# Nanobody variants against an Oscillospiraceae DUF3006 protein

A tryptophan, the only one in the target sequence, lies on a strand within a binding site that mixes hydrophobic and charged side chains. The target is a DUF3006 domain-containing protein from Oscillospiraceae, and the binder is a nanobody (VHH) of 121 residues. However reasonable they look, all the structures and binding effects described here are computed rather than measured.

Target sequence: MYRYIVDRIEGRFAVIEGENGEISGVELARLPQGISEGSVVVHHIGEWSVDVEETEARRARMRERLRRLTKGTEE

Starting nanobody: QVQLVESGGGLVQPGGSLRLSCAASGFTFSDYYMTWVRQAPGKGPEWIATIETGGGALYADSTKGRFTISRDNAKNTLYLQMTSLKPEDTALYYCARSERSGEFFFAEIYRGPGTQVTVSS

Backbone model:
Amino acid sequence: MYRYIVDRIEGRFAVIEGENGEISGVELARLPQGISEGSVVVHHIGEWSVDVEETEARRARMRERLRRLTKGTEE
Amino acid sequence: QVQLVESGGGLVQPGGSLRLSCAASGFTFSDYYMTWVRQAPGKGPEWIATIETGGGALYADSTKGRFTISRDNAKNTLYLQMTSLKPEDTALYYCARSERSGEFFFAEIYRGPGTQVTVSS
Repeated sequence: MYRYIVDRIEGRFAVIEGENGEISGVELARLPQGISEGSVVVHHIGEWSVDVEETEARRARMRERLRRLTKGTEE
Repeated sequence: QVQLVESGGGLVQPGGSLRLSCAASGFTFSDYYMTWVRQAPGKGPEWIATIETGGGALYADSTKGRFTISRDNAKNTLYLQMTSLKPEDTALYYCARSERSGEFFFAEIYRGPGTQVTVSS
């Protein structure tokens, strides 16, 4: 079972980053519907799924980082 | 044993050009897709381009039209010609041996240590 972050979508394929920083490309049609940049996807024996918990956790961390930068600037 | 060694990096002014090379050994170079990736400080790796065994090339939108990937199978060497360089192109650039395998259109299986490109006035 392998976990990847979707770095971006380039036309018909997604560029994904593995846990060790390796960069790969997968045809977008092979991935679950509704993925976007920052989605965490899991590959297991030819099947792809979204790690919704980790996707949401990563997005929450990014929102908090942005909030800290905005708060620091205001104060 | 597989070895990839990048060269050609350095300090260059905005608007300048550089040609990166990646010397390959320890494998049949012509049998593999080859990929350039860059990583700026504090950022994740960014895919730049992949060249197929037959010479077809794919490019990231961020560098399309400014960067050209090529290969010389007789010399076991991969190239990245960079033009119109910008400060945001500052990064460690590394080449990777990739392959088309299973569900992956290209998959990184080995990478070199990289060569630093710094674009600054």

Numbering runs sequentially along each chain and follows no antibody scheme. In the starting model, the nanobody's CDR3 loop lies along the target strand around Gly25, while its framework residues Val37, Pro45 and Trp47 gather around target Ile23. Each candidate adds one mutation to the incumbent, the best design up to that point, and is compared with it.

## p.Glu103Val

The CDR3 mutation p.Glu103Val is predicted to impair binding severely. In the incumbent, Glu103 forms a salt bridge with target Arg30, hydrogen-bonds to target Trp48 and rests against target Gly46. Valine offers neither a charge nor a side-chain hydrogen-bond acceptor, which may be why the candidate has no reliable modelled pose.

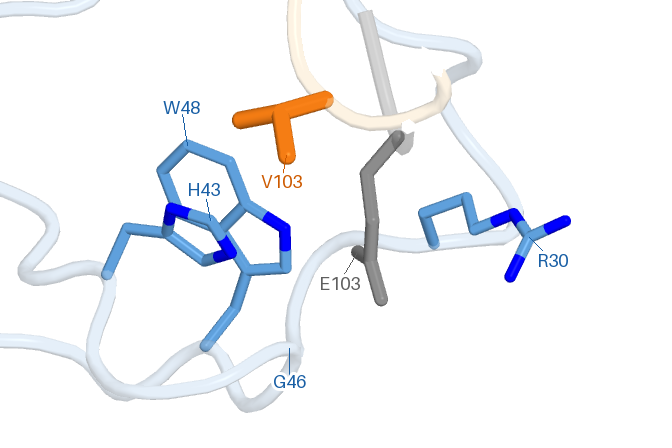
Close-up of p.Glu103Val overlaid on the incumbent's pose, with the old side chain in gray, the new one in orange and target Arg30, His43, Gly46 and Trp48 in blue. Only one of the repeated predictions is pictured each time, with dashes for its possible hydrogen bonds; the text goes by what most predictions agree on, which may be fewer bonds.

## p.Phe106Val

Further along CDR3, p.Phe106Val is also predicted to impair binding greatly. The Phe106 ring lies against target Phe13, Ile23, Ser24 and Gly25, and its backbone hydrogen-bonds to that of Gly25. No convincing complex emerges with valine, which is hydrophobic but probably too short to cover the same surface.

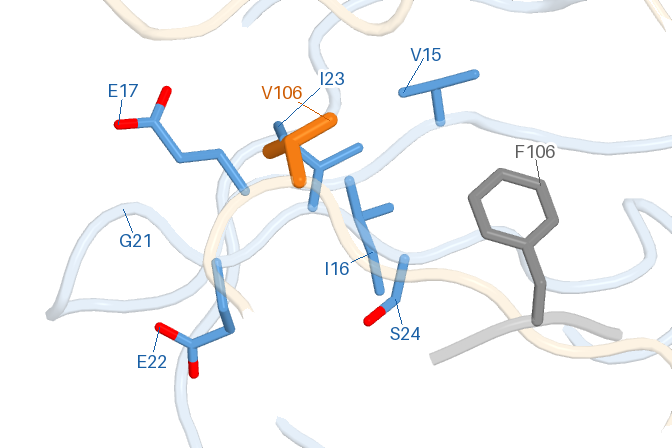
The p.Phe106Val mutation on the incumbent's pose, near target Val15, Ile23 and Ser24.

## p.Phe104Glu

A large loss of binding is predicted for p.Phe104Glu. Binder Phe104, also in CDR3, nestles among target Tyr4, Ser24, Val26 and Trp48. Glutamate would put a charge on this mostly nonpolar patch in place of an aromatic ring, and the candidate cannot be placed on the target with confidence.

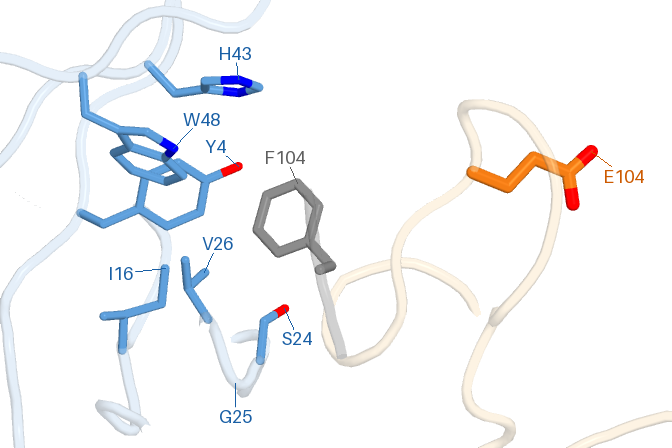
Target Tyr4, Ser24, Val26 and Trp48 around p.Phe104Glu, superimposed on the incumbent's pose.

## p.Glu103Tyr

The candidate carrying p.Glu103Tyr is predicted to bind far less well than the incumbent, and its pose is uncertain. Tyrosine can form hydrogen bonds, but it cannot replace the glutamate's salt bridge with target Arg30. Its ring may also be too bulky for the space beside target Trp48.

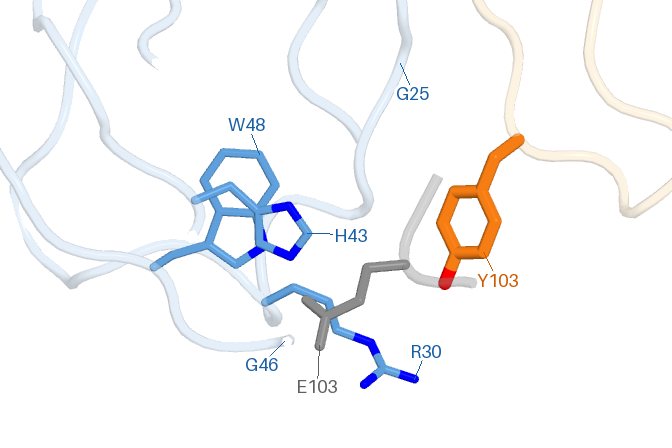
An overlay of p.Glu103Tyr on the incumbent's pose, with target Arg30, His43 and Trp48.

## p.Phe104Asp

Introducing p.Phe104Asp is predicted to impair binding sharply. The ring that meets target Tyr4, Val26 and Trp48 is gone, and no dependable pose remains. As with glutamate, the likely cost is lost hydrophobic contact together with a carboxylate that is hard to remove from water.

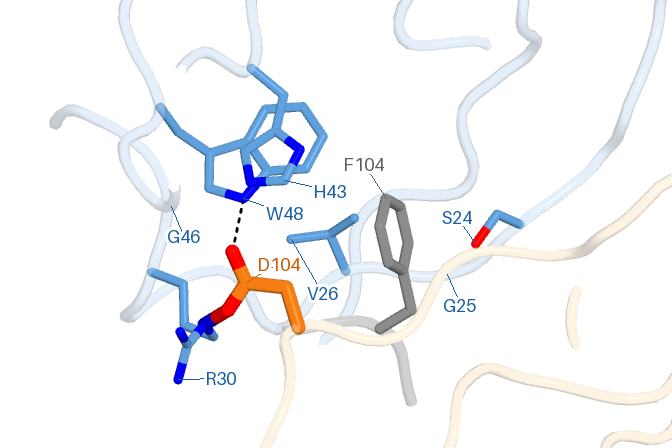
Close-up of p.Phe104Asp with target Ser24, Val26, Arg30 and Trp48.

## p.Glu103Asp

The mutation p.Glu103Asp is predicted to improve binding greatly. Aspartate, one methylene shorter than glutamate, keeps the salt bridge with target Arg30 and the hydrogen bond to target Trp48. It gives up contact with target Gly46, but now lies against Trp48 and gains a hydrogen bond to target His43. The shorter side chain appears to seat the same charge more snugly among these partners. This candidate becomes the incumbent.

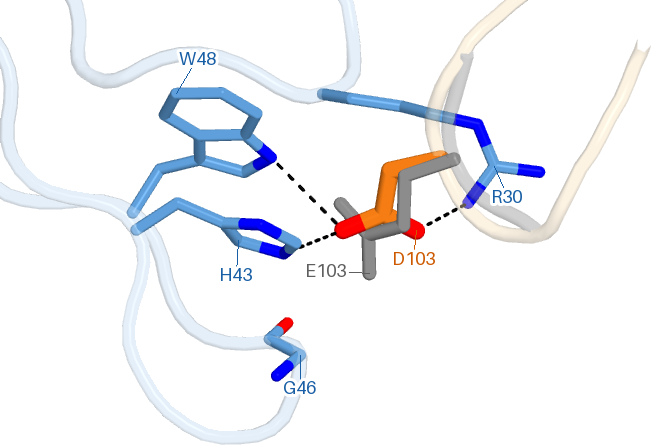
Target Arg30, His43, Gly46 and Trp48 beside p.Glu103Asp.

## p.Phe106Asn

On the new incumbent, p.Phe106Asn is predicted to impair binding heavily. A small polar amide replaces the ring that spans target Phe13 and the strand from Ile23 to Gly25, and the model gives no trustworthy pose. Asparagine could in principle keep the backbone hydrogen bond, so the loss points to the side chain.

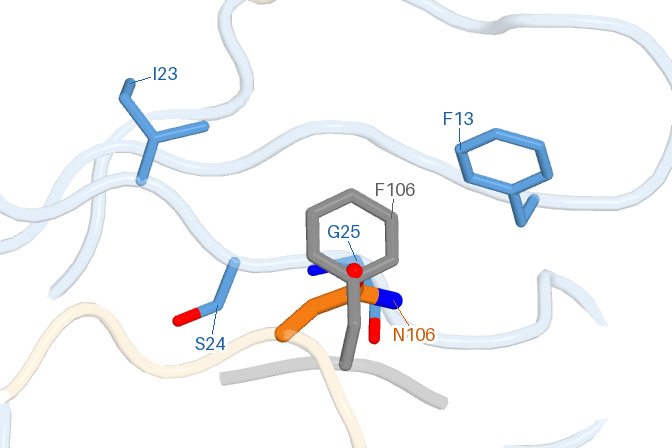
The p.Phe106Asn mutation set on the incumbent's pose, with target Phe13, Ile23, Ser24 and Gly25.

## p.Phe104Gly

Predicted binding falls steeply with p.Phe104Gly. Glycine leaves no side chain to meet target Tyr4, Val26 and Trp48, and it may also loosen the loop. The pose is unresolved even though no charge is added, which suggests that losing the ring is damaging in itself.

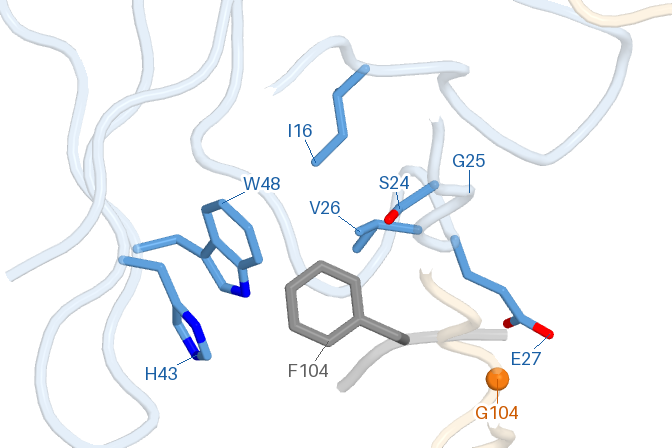
Target Ser24, Val26 and Trp48 near p.Phe104Gly, drawn on the incumbent's pose.

## p.Phe104Ser

The p.Phe104Ser mutation is likewise predicted to impair binding severely, and it yields no credible complex. A small hydroxyl side chain presumably leaves bare the aromatic and aliphatic target surface that phenylalanine covers.

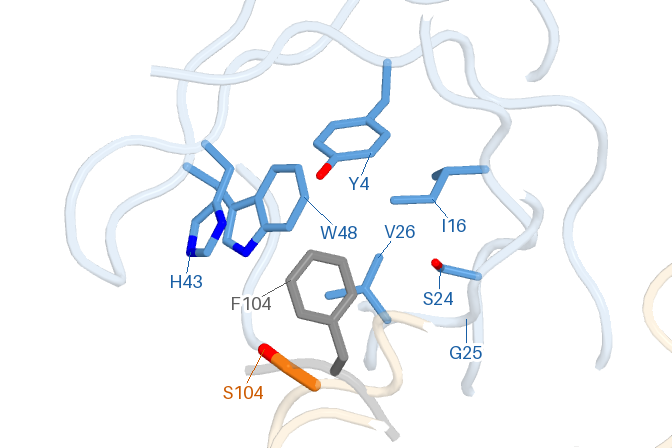
Close-up of p.Phe104Ser among target Tyr4, Ser24, Val26 and Trp48.

## p.Tyr59Ala

In CDR2, p.Tyr59Ala is predicted to leave binding about the same. Tyr59 only grazes target Glu10, and alanine makes no persistent contact with the target. This ring seems to contribute little to the interface, and the incumbent keeps its tyrosine.

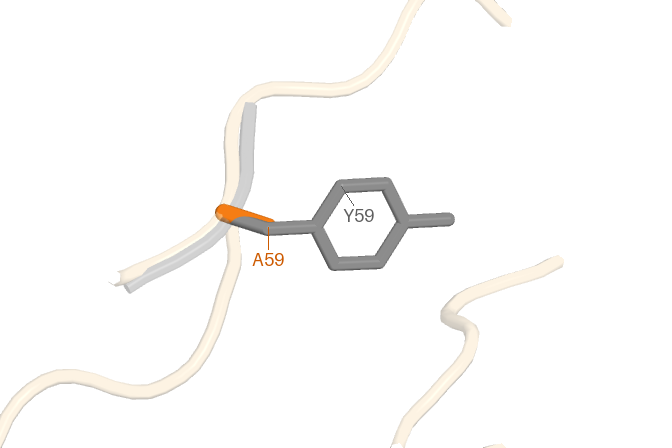
Close-up of p.Tyr59Ala, with no target residue near enough to be drawn.

## p.Phe106Thr

With p.Phe106Thr, binding is predicted to be much weaker. Threonine is short and branched like valine, and more polar, so it is unlikely to reproduce the ring's contact with target Phe13 and the neighbouring strand. The candidate has no well-defined position on the target.

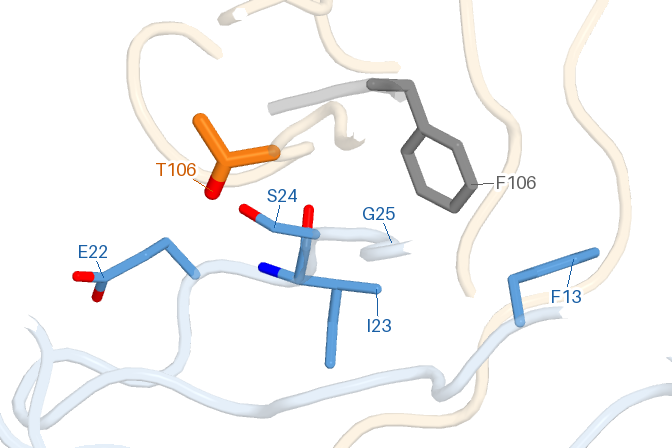
An overlay of p.Phe106Thr on the incumbent's pose, with target Phe13 and Glu22 through Gly25.

## p.Phe105Leu

The CDR3 mutation p.Phe105Leu is predicted to improve binding. Phe105 engages the target through a backbone hydrogen bond with Gly25. Leucine keeps that bond and also settles against target Phe13 and Glu27, although binder Phe106 loses its contact with target Ile23. The smaller, branched side chain probably fits here better than a flat ring. The candidate becomes the incumbent, carrying both Asp103 and Leu105.

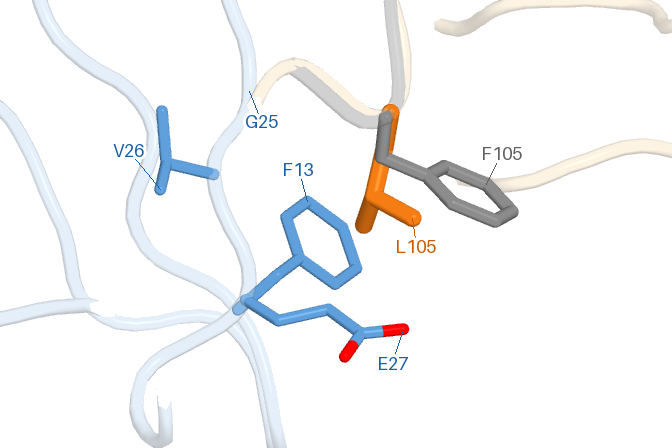
Target Phe13, Gly25, Val26 and Glu27 around p.Phe105Leu.

## p.Asp103Gly

The mutation p.Asp103Gly is predicted to impair binding greatly. The salt bridge with target Arg30 and the hydrogen bonds to target His43 and Trp48 give way to a backbone hydrogen bond with target Glu27, and the nanobody shifts on the target. Binder Glu52 gains a salt bridge with target Arg12, but framework residues Val37, Pro45 and Trp47 lose contact with target Ile23, Glu17 and Val15, respectively. The carboxylate thus appears to help hold the wider interface in register.

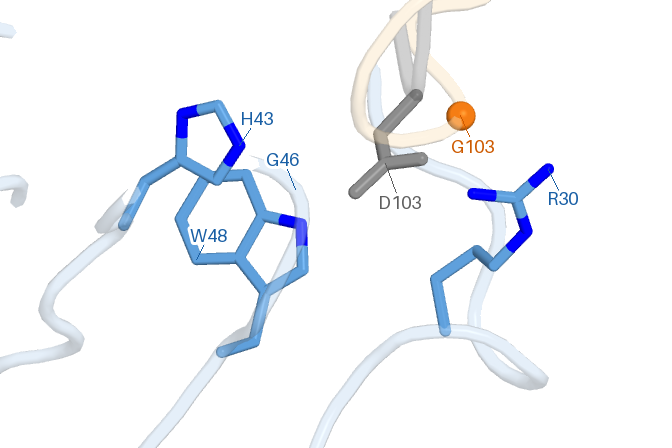
Close-up of p.Asp103Gly with target Arg30, His43, Gly46 and Trp48.

## p.Ala107Lys

Binding is predicted to improve with p.Ala107Lys, in CDR3. Alanine and lysine both merely brush target Ile23 and Ser24, so the contacts do not explain the gain. Longer-range attraction to acidic target residues is one possibility. Lys107 joins Asp103 and Leu105 in the incumbent.

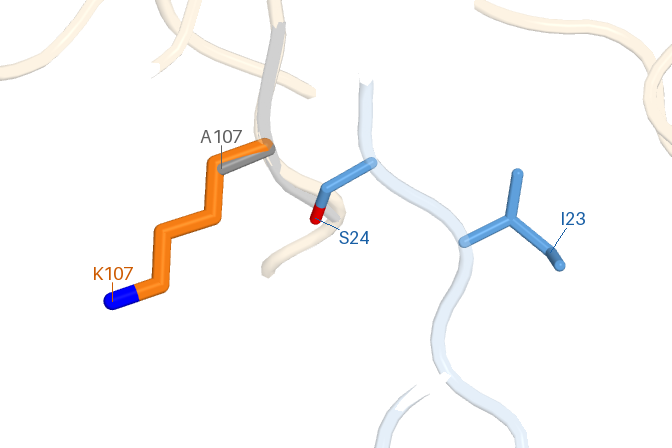
Target Ile23 and Ser24 beside p.Ala107Lys.

## p.Gly102Ala

No appreciable change in binding is predicted for p.Gly102Ala. This CDR3 glycine makes only marginal contact with target Arg30, whereas alanine hydrogen-bonds to it through the backbone. Binder Glu108 also gains a backbone hydrogen bond to target Ser24. Meanwhile, binder Asp103 comes to rest on target His43, but loses its close packing with Arg30 and Trp48 and its hydrogen bond to Trp48. The gains and losses seem to cancel, and the mutation is not carried forward.

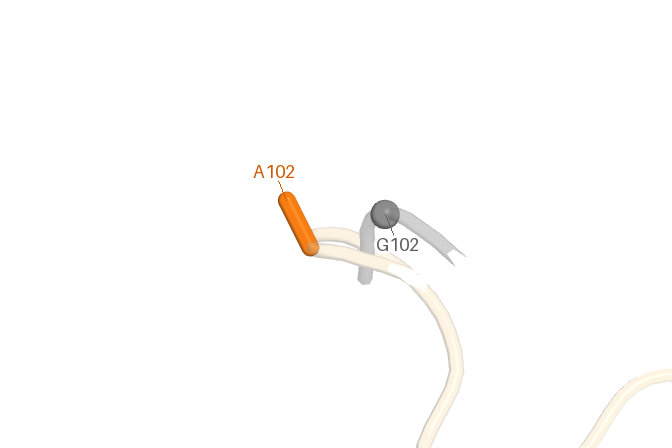
The site of p.Gly102Ala, with no target residue within drawing distance.

## p.Phe106Ser

The p.Phe106Ser mutation is predicted to impair binding by a wide margin. In the incumbent, Phe106 still lies against target Phe13, Ser24 and Gly25, and with serine there is no reliable pose. As with valine, asparagine and threonine, the probable cause is the loss of a broad nonpolar face.

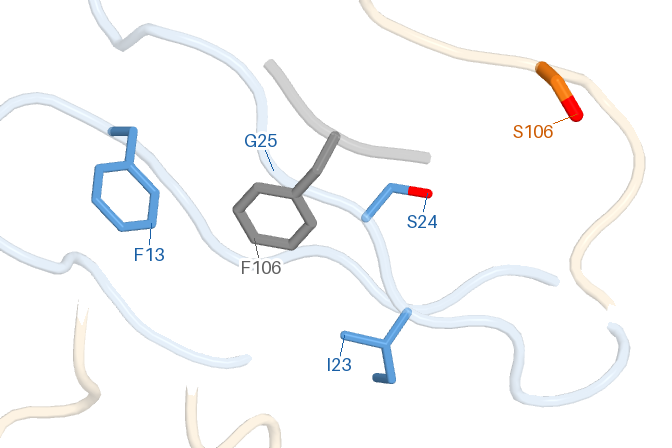
The p.Phe106Ser mutation superimposed on the incumbent's pose, with target Phe13, Ile23, Ser24 and Gly25.

## p.Lys107Arg

Predicted binding is essentially unchanged by p.Lys107Arg. Arginine makes fuller contact with target Ser24 than lysine does, to no evident benefit. The result is consistent with positive charge mattering more here than exact shape. The incumbent retains lysine.

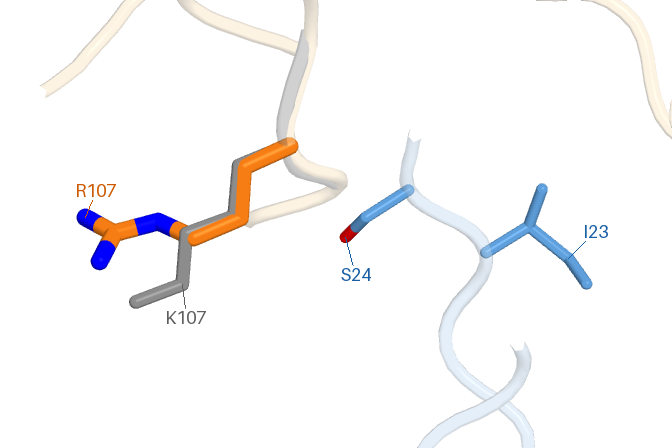
Close-up of p.Lys107Arg with target Ile23 and Ser24.

## p.Glu108Val

In CDR3, p.Glu108Val is predicted to impair binding. Glu108 lies against target Glu22 and Ile23 and hydrogen-bonds to the Ile23 backbone through both its main chain and its side chain. Valine keeps the main-chain bond and the packing on Ile23, but loses the side-chain bond and the Glu22 contact. Binder Arg111 also loses its hydrogen bond to the backbone of target Gly21. These losses plausibly account for the decline, and the incumbent stands.

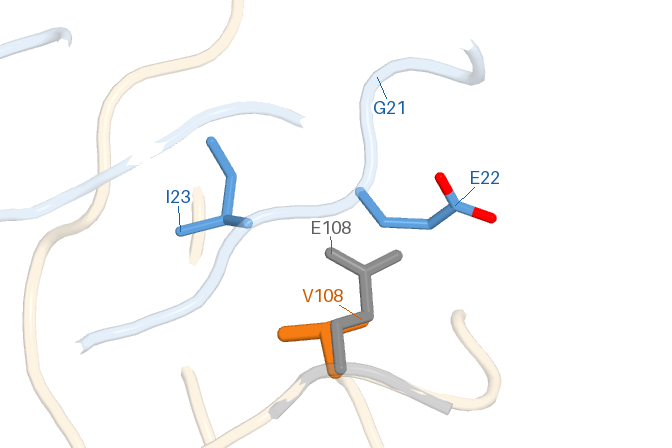
Target Gly21, Glu22 and Ile23 near p.Glu108Val.

## p.Glu103Asp + p.Phe105Leu + p.Ala107Lys

The best design overall carries p.Glu103Asp + p.Phe105Leu + p.Ala107Lys. Together these mutations are predicted to improve binding greatly over the starting nanobody, and the interface is modelled with confidence.

Final nanobody: QVQLVESGGGLVQPGGSLRLSCAASGFTFSDYYMTWVRQAPGKGPEWIATIETGGGALYADSTKGRFTISRDNAKNTLYLQMTSLKPEDTALYYCARSERSGDFLFKEIYRGPGTQVTVSS

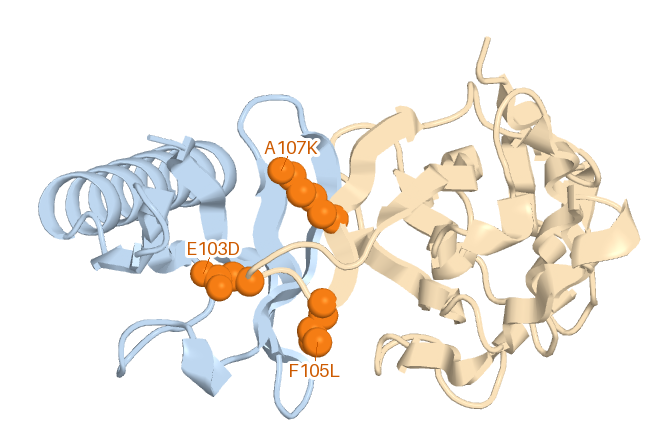
The whole complex, with the target in pale blue, the nanobody in pale orange and the side chains of p.Glu103Asp + p.Phe105Leu + p.Ala107Lys as orange spheres.

The predictions favor a CDR3 that pairs its backbone with target Ile23 and Gly25 and is anchored by binder positions 103, 104 and 106. Position 103 does best with a short acidic side chain, which reaches target Arg30, His43 and Trp48. Phenylalanine is preferred at 104, against target Tyr4, Val26 and Trp48, and at 106, against target Phe13, although no other large hydrophobic residue is tested at either position.

Around these anchors, the models favor leucine over phenylalanine at 105, a basic residue at 107, and a glutamate at 108 that can hydrogen-bond to the target backbone. Framework residues Val37, Pro45 and Trp47 remain around target Ile23, though their contribution is untested, and alanine at 59 or 102 makes little difference. The changes that the predictions most disfavor are removing the carboxylate at 103 and replacing either anchoring phenylalanine with a small or polar residue, including an acid at 104.